# Side chains at the interface of a phosphatase minibinder

The target is a protein-tyrosine-phosphatase from Bacteroidota, possibly one domain of a larger protein.

Target sequence: MIKVLFVCLGNICRSPLAEAIFNHKIEALGLGHKFKSDSAGTSDFHIGELPDERTLACAKRHNLTIQHRGRQVNRTDFRDFDYIIAMDDNNLRNLNLMKERYRFSEKQVFLMRSFVEGGDGLSVPDPYYGGEEGFEEIYRILDEAIDSFLNLVKETHQIYA

Starting binder, 71 residues: ESEVSRRFHRIAATASDDPERTRRELREYEAFLRRRVRQGRLKASHAQVLIQLGLEIRKEGEREAAERAAQ

Here is the predicted structure of the unmutated complex.
């Protein structure tokens, strides 16, 4: 069982959508028994909240299911997840500080778009203060990056459909 | 399919056969990745992802080889 955690700031926009996209792809591949995913935020701003309404609308347009409420990254996440994936550079920096504070200094944390070979290696932009078009943009970014992630991880762990 | 991707796939696919060879191949792959980054033909952030996944490939291959030897 490979465990994947998607992390953004508030856990109401980018990381719940990433979790939903990942779950959709692993189910479509018949790999739902090989992978488990979750999402979390670096902040406590939205603990217990449903995803942003625009996140939910985006998910619905793409036939994705979200059954997640916001939560904060905690110490056990660094113990329990095989892949911890930050959406942007700020998320990555905060996760690296947390893992050192929690005494998991050897734990690797990844940046979502760094899995794309020909990509810019950039952050997934925070759509919170933008319009609906920003949510469709992050969907496309995440769809591509999660495909790349999944292909590499399947090869790394010799996981076959 | 890029040479970066082809070499990754080959190493991962044969990682459990011979752990010593796999460690050598991963060292050579890392050197190849660094050359591509110096040449501006590969992003450093992507190379780092592949290097980190290489550590997982080694661990998985060693585990599987040990399991076969114990059977």
């Amino acid at each position: 069982m490979i465990k994947v955690l998607f992390v953004c700031l508030g856990n109401i926009c980018r990381s719940p959508l990433a979790e939903a996209i990942f779950n959709h792809k692993i189910e479509a591949l018949g790999l739902g028994h090989k992978f488990k995913s979750d999402s979390a935020g670096t902040s406590d701003f939205h603990i217990g909240e449903l995803p942003d309404e625009r996140t939910l609308a985006c998910a619905k347009r793409h036939n994705l299911t979200i059954q997640h409420r916001g939560r904060q990254v905690n110490r056990t996440d660094f113990r329990d997840f095989d892949y911890i994936i930050a959406m942007d550079d700020n998320n990555l920096r905060n996760l690296n500080l947390m893992k050192e504070r929690y005494r998991f200094s050897e734990k690797q944390v990844f940046l979502m778009r760094s899995f794309v070979e020909g990509g810019d290696g950039l952050s997934v932009p925070d759509p919170y203060y933008g319009g609906e078009e920003g949510f469709e943009e992050i969907y496309r970014i995440l769809d591509e990056a999660i495909d790349s992630f999944l292909n590499l991880v399947k090869e790394t762990h010799q996981i076959y459909a | 399919e890029s040479e970066v991707s082809r070499r990754f796939h080959r190493i991962a696919a044969t990682a459990s056969d011979d752990p010593e060879r796999t460690r050598r191949e991963l060292r050579e792959y890392e050197a190849f990745l660094r050359r591509r980054v110096r040449q501006g033909r590969l992003k450093a952030s992507h190379a780092q992802v592949l290097i980190q996944l290489g550590l997982e490939i080694r661990k998985e291959g060693e585990r599987e080889a040990a399991e076969r030897a114990a059977q």

The site on the target includes Tyr83 on a strand, Gln108 and Phe110 in a loop, the stretch from Ser114 to Glu117, and a helix bearing Leu152, Glu155 and Thr156. The binder meets it mainly through its first and third helices.

All structures and binding effects here are computed, not measured. Each variant makes one mutation in the template, meaning the best design so far, and is compared with it.

## Facing the target's helices

Is the L50Q variant predicted to weaken or strengthen association with the target?

Result: It does neither, and the template stays. Leu50, in the binder's third helix, rests against target Leu152, whereas glutamine only grazes Thr156. The binder shifts and its Lys43 meets target Phe115, which may offset the lost nonpolar contact.

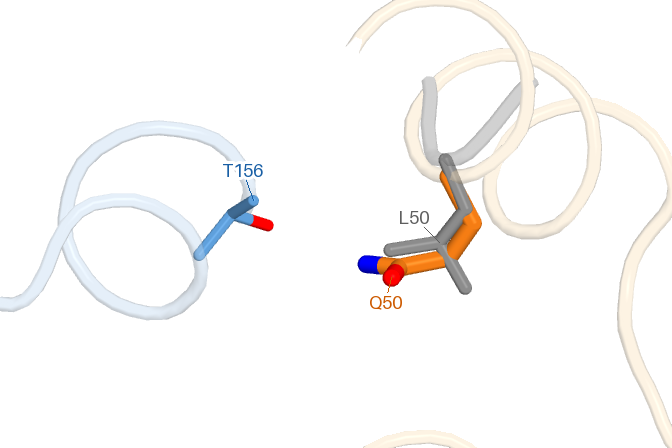
L50Q near target Thr156, with the old binder laid onto the new pose, the old side chain gray, the new one orange and target residues blue. These views use one predicted model apiece and draw its polar contacts as dashes; the text counts only contacts that most of the models share.

Would the binder be expected to bind better or worse after H9K?

Result: Better, and this variant becomes the template. His9, in the first helix, hydrogen-bonds to target Glu155. Lysine loses that bond but still lies against the glutamate, where its positive charge plausibly suits the acidic side chain.

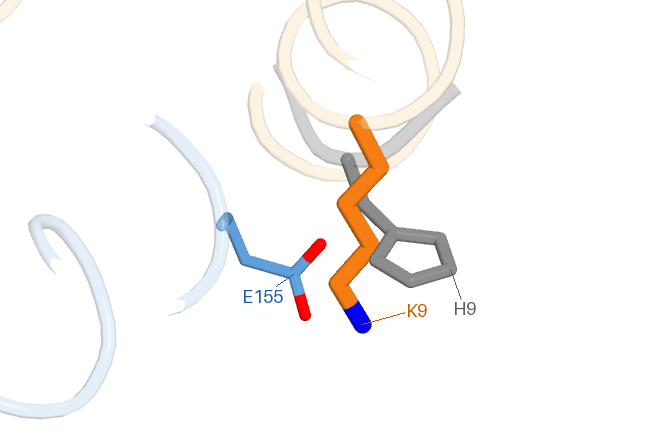
H9K beside target Glu155.

Suppose V49A is present. Is the modelled binder a poorer one?

Result: Yes, a much poorer one. Val49, in the third helix, sits against target Ser114 and Phe115. With alanine, no reliable bound arrangement emerges, perhaps because a lone methyl group leaves that space underfilled.

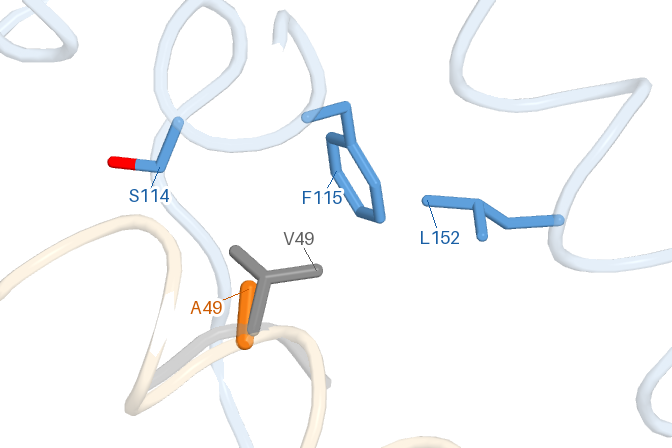
V49A laid onto the template's pose, with target Ser114, Phe115 and Leu152.

Which direction does predicted binding move with K9L?

Result: Sharply downward. Leucine replaces the lysine beside target Glu155, and the binder can no longer be placed with confidence. Histidine and lysine both offer polar groups to that carboxylate, which may be why both outperform a hydrocarbon side chain.

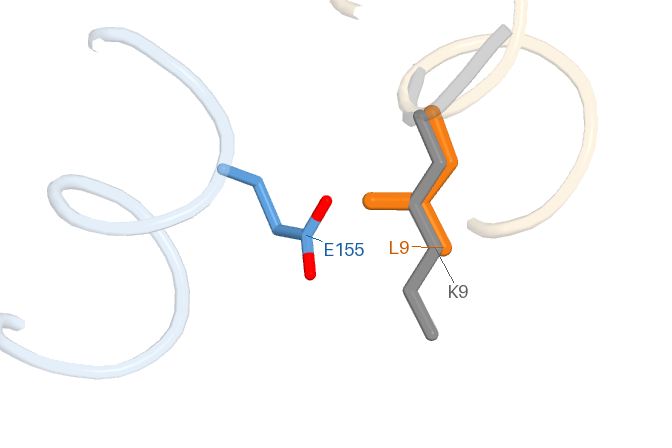
K9L laid onto the template's pose, with target Glu155.

Does V49L weaken or strengthen the computed association?

Result: It weakens it greatly. Leucine keeps the nonpolar character of the valine against target Ser114 and Phe115, yet the binding geometry becomes uncertain. Since alanine also fares badly, the spot seems to call for valine's size and shape.

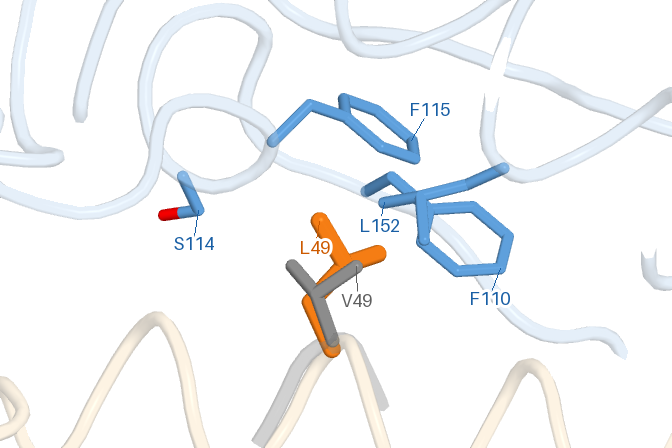
V49L laid onto the template's pose, with target Phe110, Ser114, Phe115 and Leu152.

## The binder's periphery

Would predicted binding be better or worse after E62V?

Result: Far worse. Glu62, in the third helix, has no steady contact with the target, yet the valine variant lacks a dependable pose. The contacts do not explain this, though valine's low helix propensity could play a part.

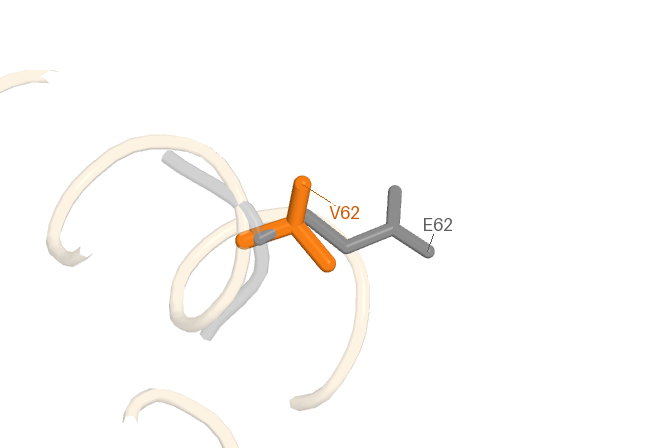
E62V laid onto the template's pose, with no target residue close enough to draw.

Suppose the binder carries K43F. Is it expected to bind more poorly?

Result: Yes, more poorly. Lys43, in the loop before the third helix, just brushes target Gly119. Phenylalanine leans on target Glu117, the binder shifts, and its Gln48 meets target Gln108. Trading a positive charge for a ring beside an acidic residue may cost more than these contacts return.

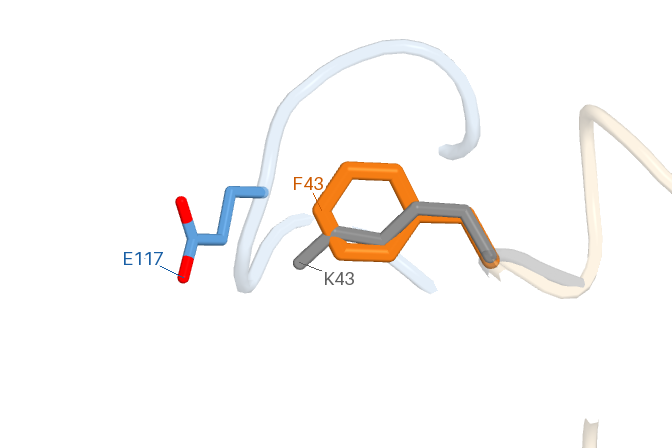
K43F beside target Glu117, with the old binder laid onto the new pose.

Which way does computed binding move with L42Y?

Result: Steeply downward. Leu42, in the same loop, makes only glancing contact with target Glu117, and tyrosine leaves the binder's placement in doubt. So faint a contact does not account for so large a loss.

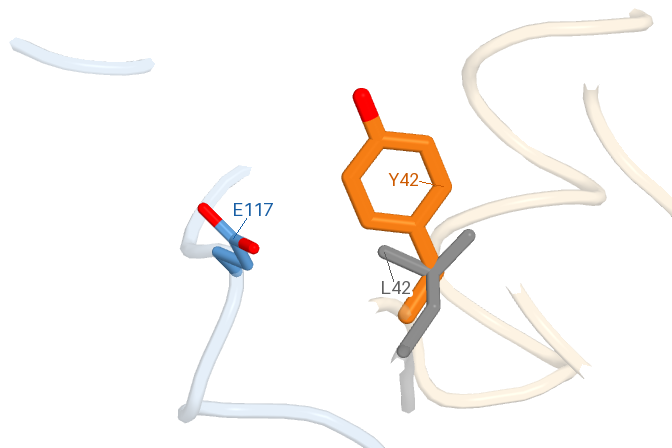
L42Y near target Glu117.

## Along the binder's third helix

Does the L53K variant weaken or strengthen the modelled association?

Result: It weakens it. Leu53 nestles among target Tyr83, Phe110 and Leu152. In a shifted pose, lysine instead hydrogen-bonds to the backbone of target Thr156 and lies against His157, suggesting that the largely nonpolar patch does not accommodate a charge.

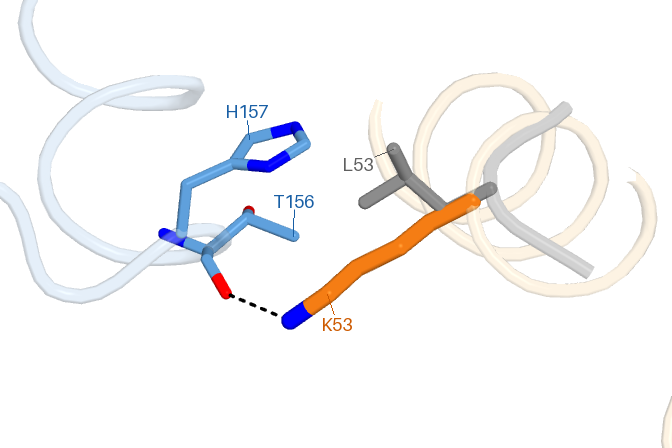
L53K with target Thr156 and His157, the old binder laid onto the new pose.

Is the binder predicted to bind better or worse after H46N?

Result: Much worse. His46 hydrogen-bonds to the backbone of target Ser114 and presses against Phe115, Val116 and Glu117. Asparagine yields no trustworthy pose. It can also form hydrogen bonds, so the missing feature may be the ring's broad surface.

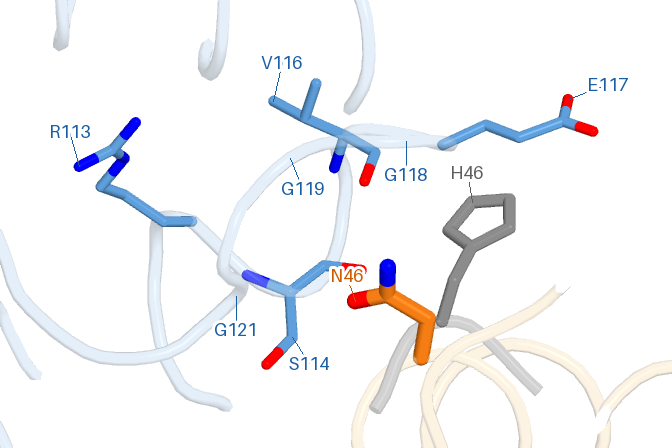
H46N laid onto the template's pose, with target residues including Ser114, Val116 and Glu117.

Suppose H46F is present instead. Does the prediction show a poorer binder?

Result: No, a better one, and H46F joins H9K in the template. Phenylalanine gives up the bond to target Ser114, keeps the contacts with Phe115, Val116 and Glu117, and reaches Leu152. Binder Ser45 also gains a hydrogen bond to the backbone of target Gly121. An aromatic ring appears to matter more here than histidine's hydrogen bond.

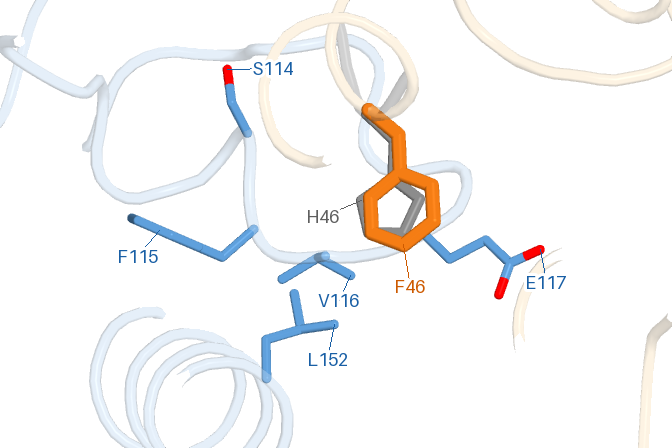
H46F among target Ser114, Phe115, Val116, Glu117 and Leu152.

Which direction does expected binding take with Q52M?

Result: Downward. Gln52 lies against target Gln108 and Phe110, with backbone-mediated hydrogen bonds to Gln108 and Val109. Methionine touches target Tyr83, Gln108 and Phe110 in a different pose, without those bonds. Nonpolar contact apparently cannot replace the polar anchoring.

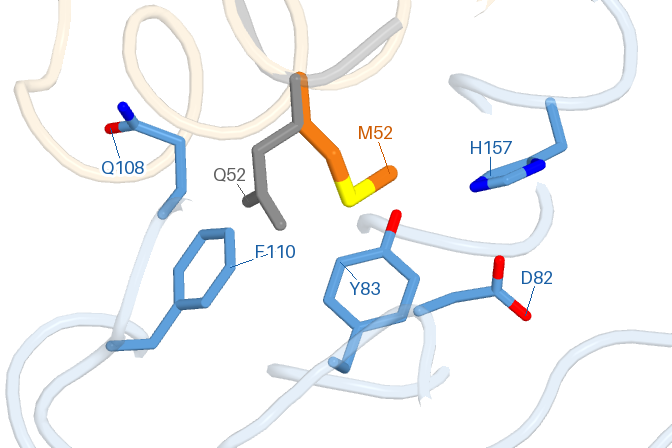
Q52M with target residues including Tyr83, Gln108 and Phe110, the old binder laid onto the new pose.

Does Q52H weaken or strengthen the predicted association?

Result: It weakens it. The binder sits differently, with histidine against target Asp82 and Tyr83 and without glutamine's links to Gln108, Val109 and Phe110. Polarity alone seems insufficient, and the reach and geometry of the amide probably count too.

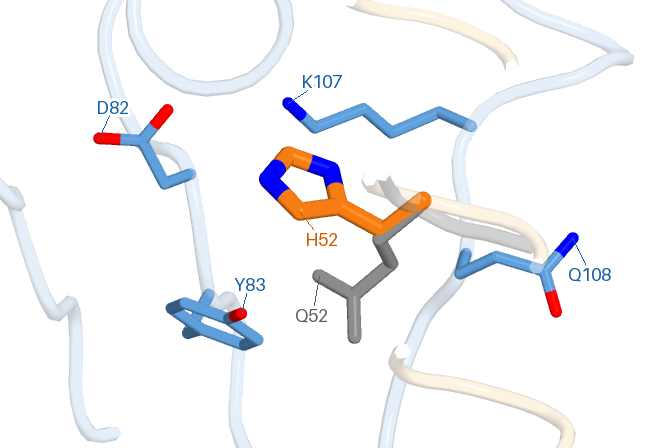
Q52H with target Asp82, Tyr83, Lys107 and Gln108, the old binder laid onto the new pose.

Would modelled binding be better or worse after E60R?

Result: Better, so the template now carries H9K, H46F and E60R. Glu60 hydrogen-bonds to target His157. Arginine bonds instead to the backbone of Thr156 and stretches along His157 and Gln158. Its length and hydrogen-bond donors likely suit the end of this target helix, since such ends tend to expose backbone carbonyls.

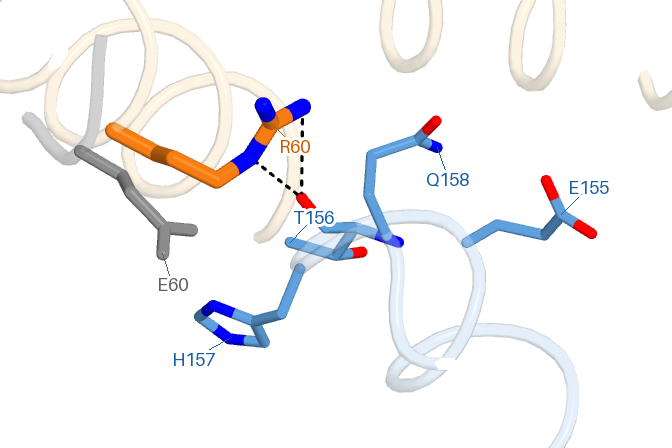
E60R beside target Glu155, Thr156, His157 and Gln158.

Suppose F46I is introduced. Is the binder computed to be poorer?

Result: Yes, far poorer. Phe46 spans target Phe115, Val116, Glu117 and Leu152, while isoleucine retains only Leu152 in a different pose. As with asparagine, removing the ring is costly, which suggests that hydrophobicity alone is not enough.

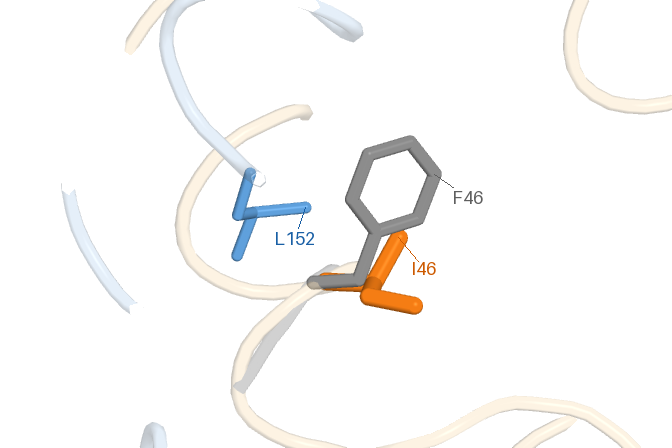
F46I beside target Leu152, with the old binder laid onto the new pose.

## Around target Thr156 and Gln158

Which way does predicted binding move with A13L?

Result: Nowhere; it stays about level, and the template keeps Ala13. At this first-helix position, alanine and leucine alike only skim target Gln158, so the extra bulk seems to find little to engage.

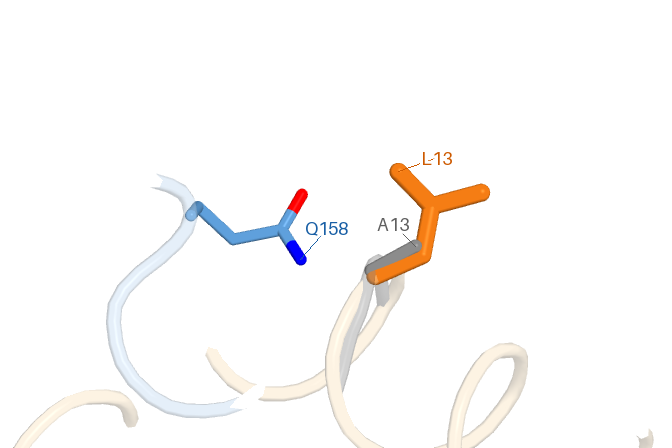
A13L near target Gln158.

Is L53Q expected to weaken or strengthen the association?

Result: To weaken it greatly. Glutamine stays against target Tyr83 and Leu152 and hydrogen-bonds to Tyr83 and Thr156, but loses leucine's contact with Phe110. Binder Glu56 loses its hydrogen bond to target Gln108, while binder Gln52 swaps its backbone bond to that residue for a side-chain one. As with lysine, the likely cost is a polar group where the target favors a nonpolar one.

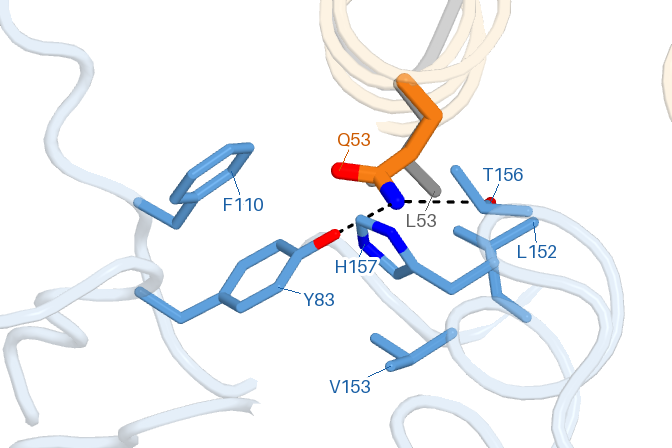
L53Q among target residues including Tyr83, Phe110, Leu152 and Thr156.

Would computed binding be better or worse after A12L?

Result: Far worse. Ala12, in the first helix, lightly touches target Glu155, Thr156 and Gln158. Leucine presses against Glu155 and Thr156, and binder Lys9 gains a salt bridge to Glu155. However, binder Phe8 parts from target Glu155, binder Leu53 parts from target Phe110, and binder Gln52 loses its backbone hydrogen bond to target Gln108. The larger side chain may act as a wedge.

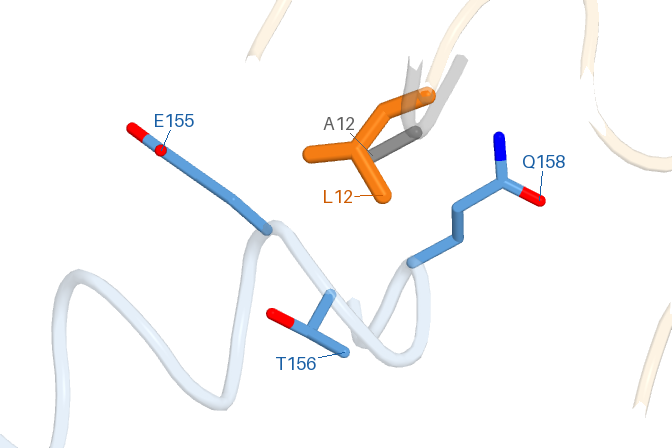
A12L beside target Glu155, Thr156 and Gln158.

## The whole interface

The best design combines H9K, H46F and E60R. It is predicted to bind far better than the starting binder, with a confidently modelled interface.

Final sequence: ESEVSRRFKRIAATASDDPERTRRELREYEAFLRRRVRQGRLKASFAQVLIQLGLEIRKRGEREAAERAAQ

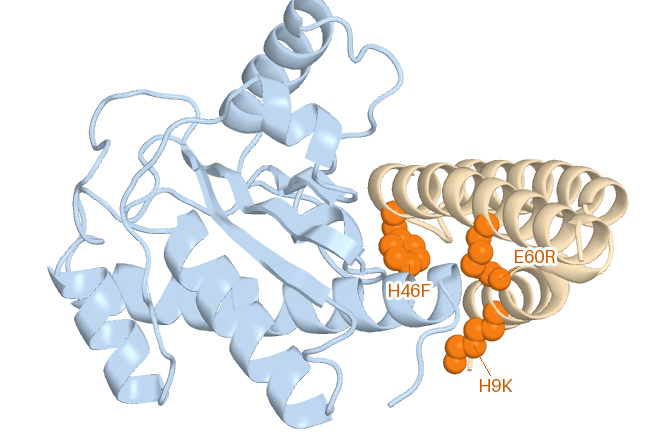
The final complex, with the target pale blue, the binder pale orange and the side chains that differ from the start as orange spheres.

The predictions favor a nonpolar center on the binder's third helix: an aromatic ring at position 46 against target Phe115 through Glu117 and Leu152, valine at 49 against target Ser114 and Phe115, and leucine at 53 among target Tyr83, Phe110 and Leu152. Around it, they favor lysine at 9 beside target Glu155, glutamine at 52 beside target Gln108, and arginine at 60 reaching the backbone of target Thr156. Binder Phe8, Glu56 and Ile57 also make contact, though no variant tests them.

The predictions argue against removing the ring at binder position 46, resizing 49, placing a polar group at 53, or putting leucine at 9 or 12. They also favor keeping binder Leu42, Lys43 and Glu62 over the replacements tried, although these residues have little or no contact with the target.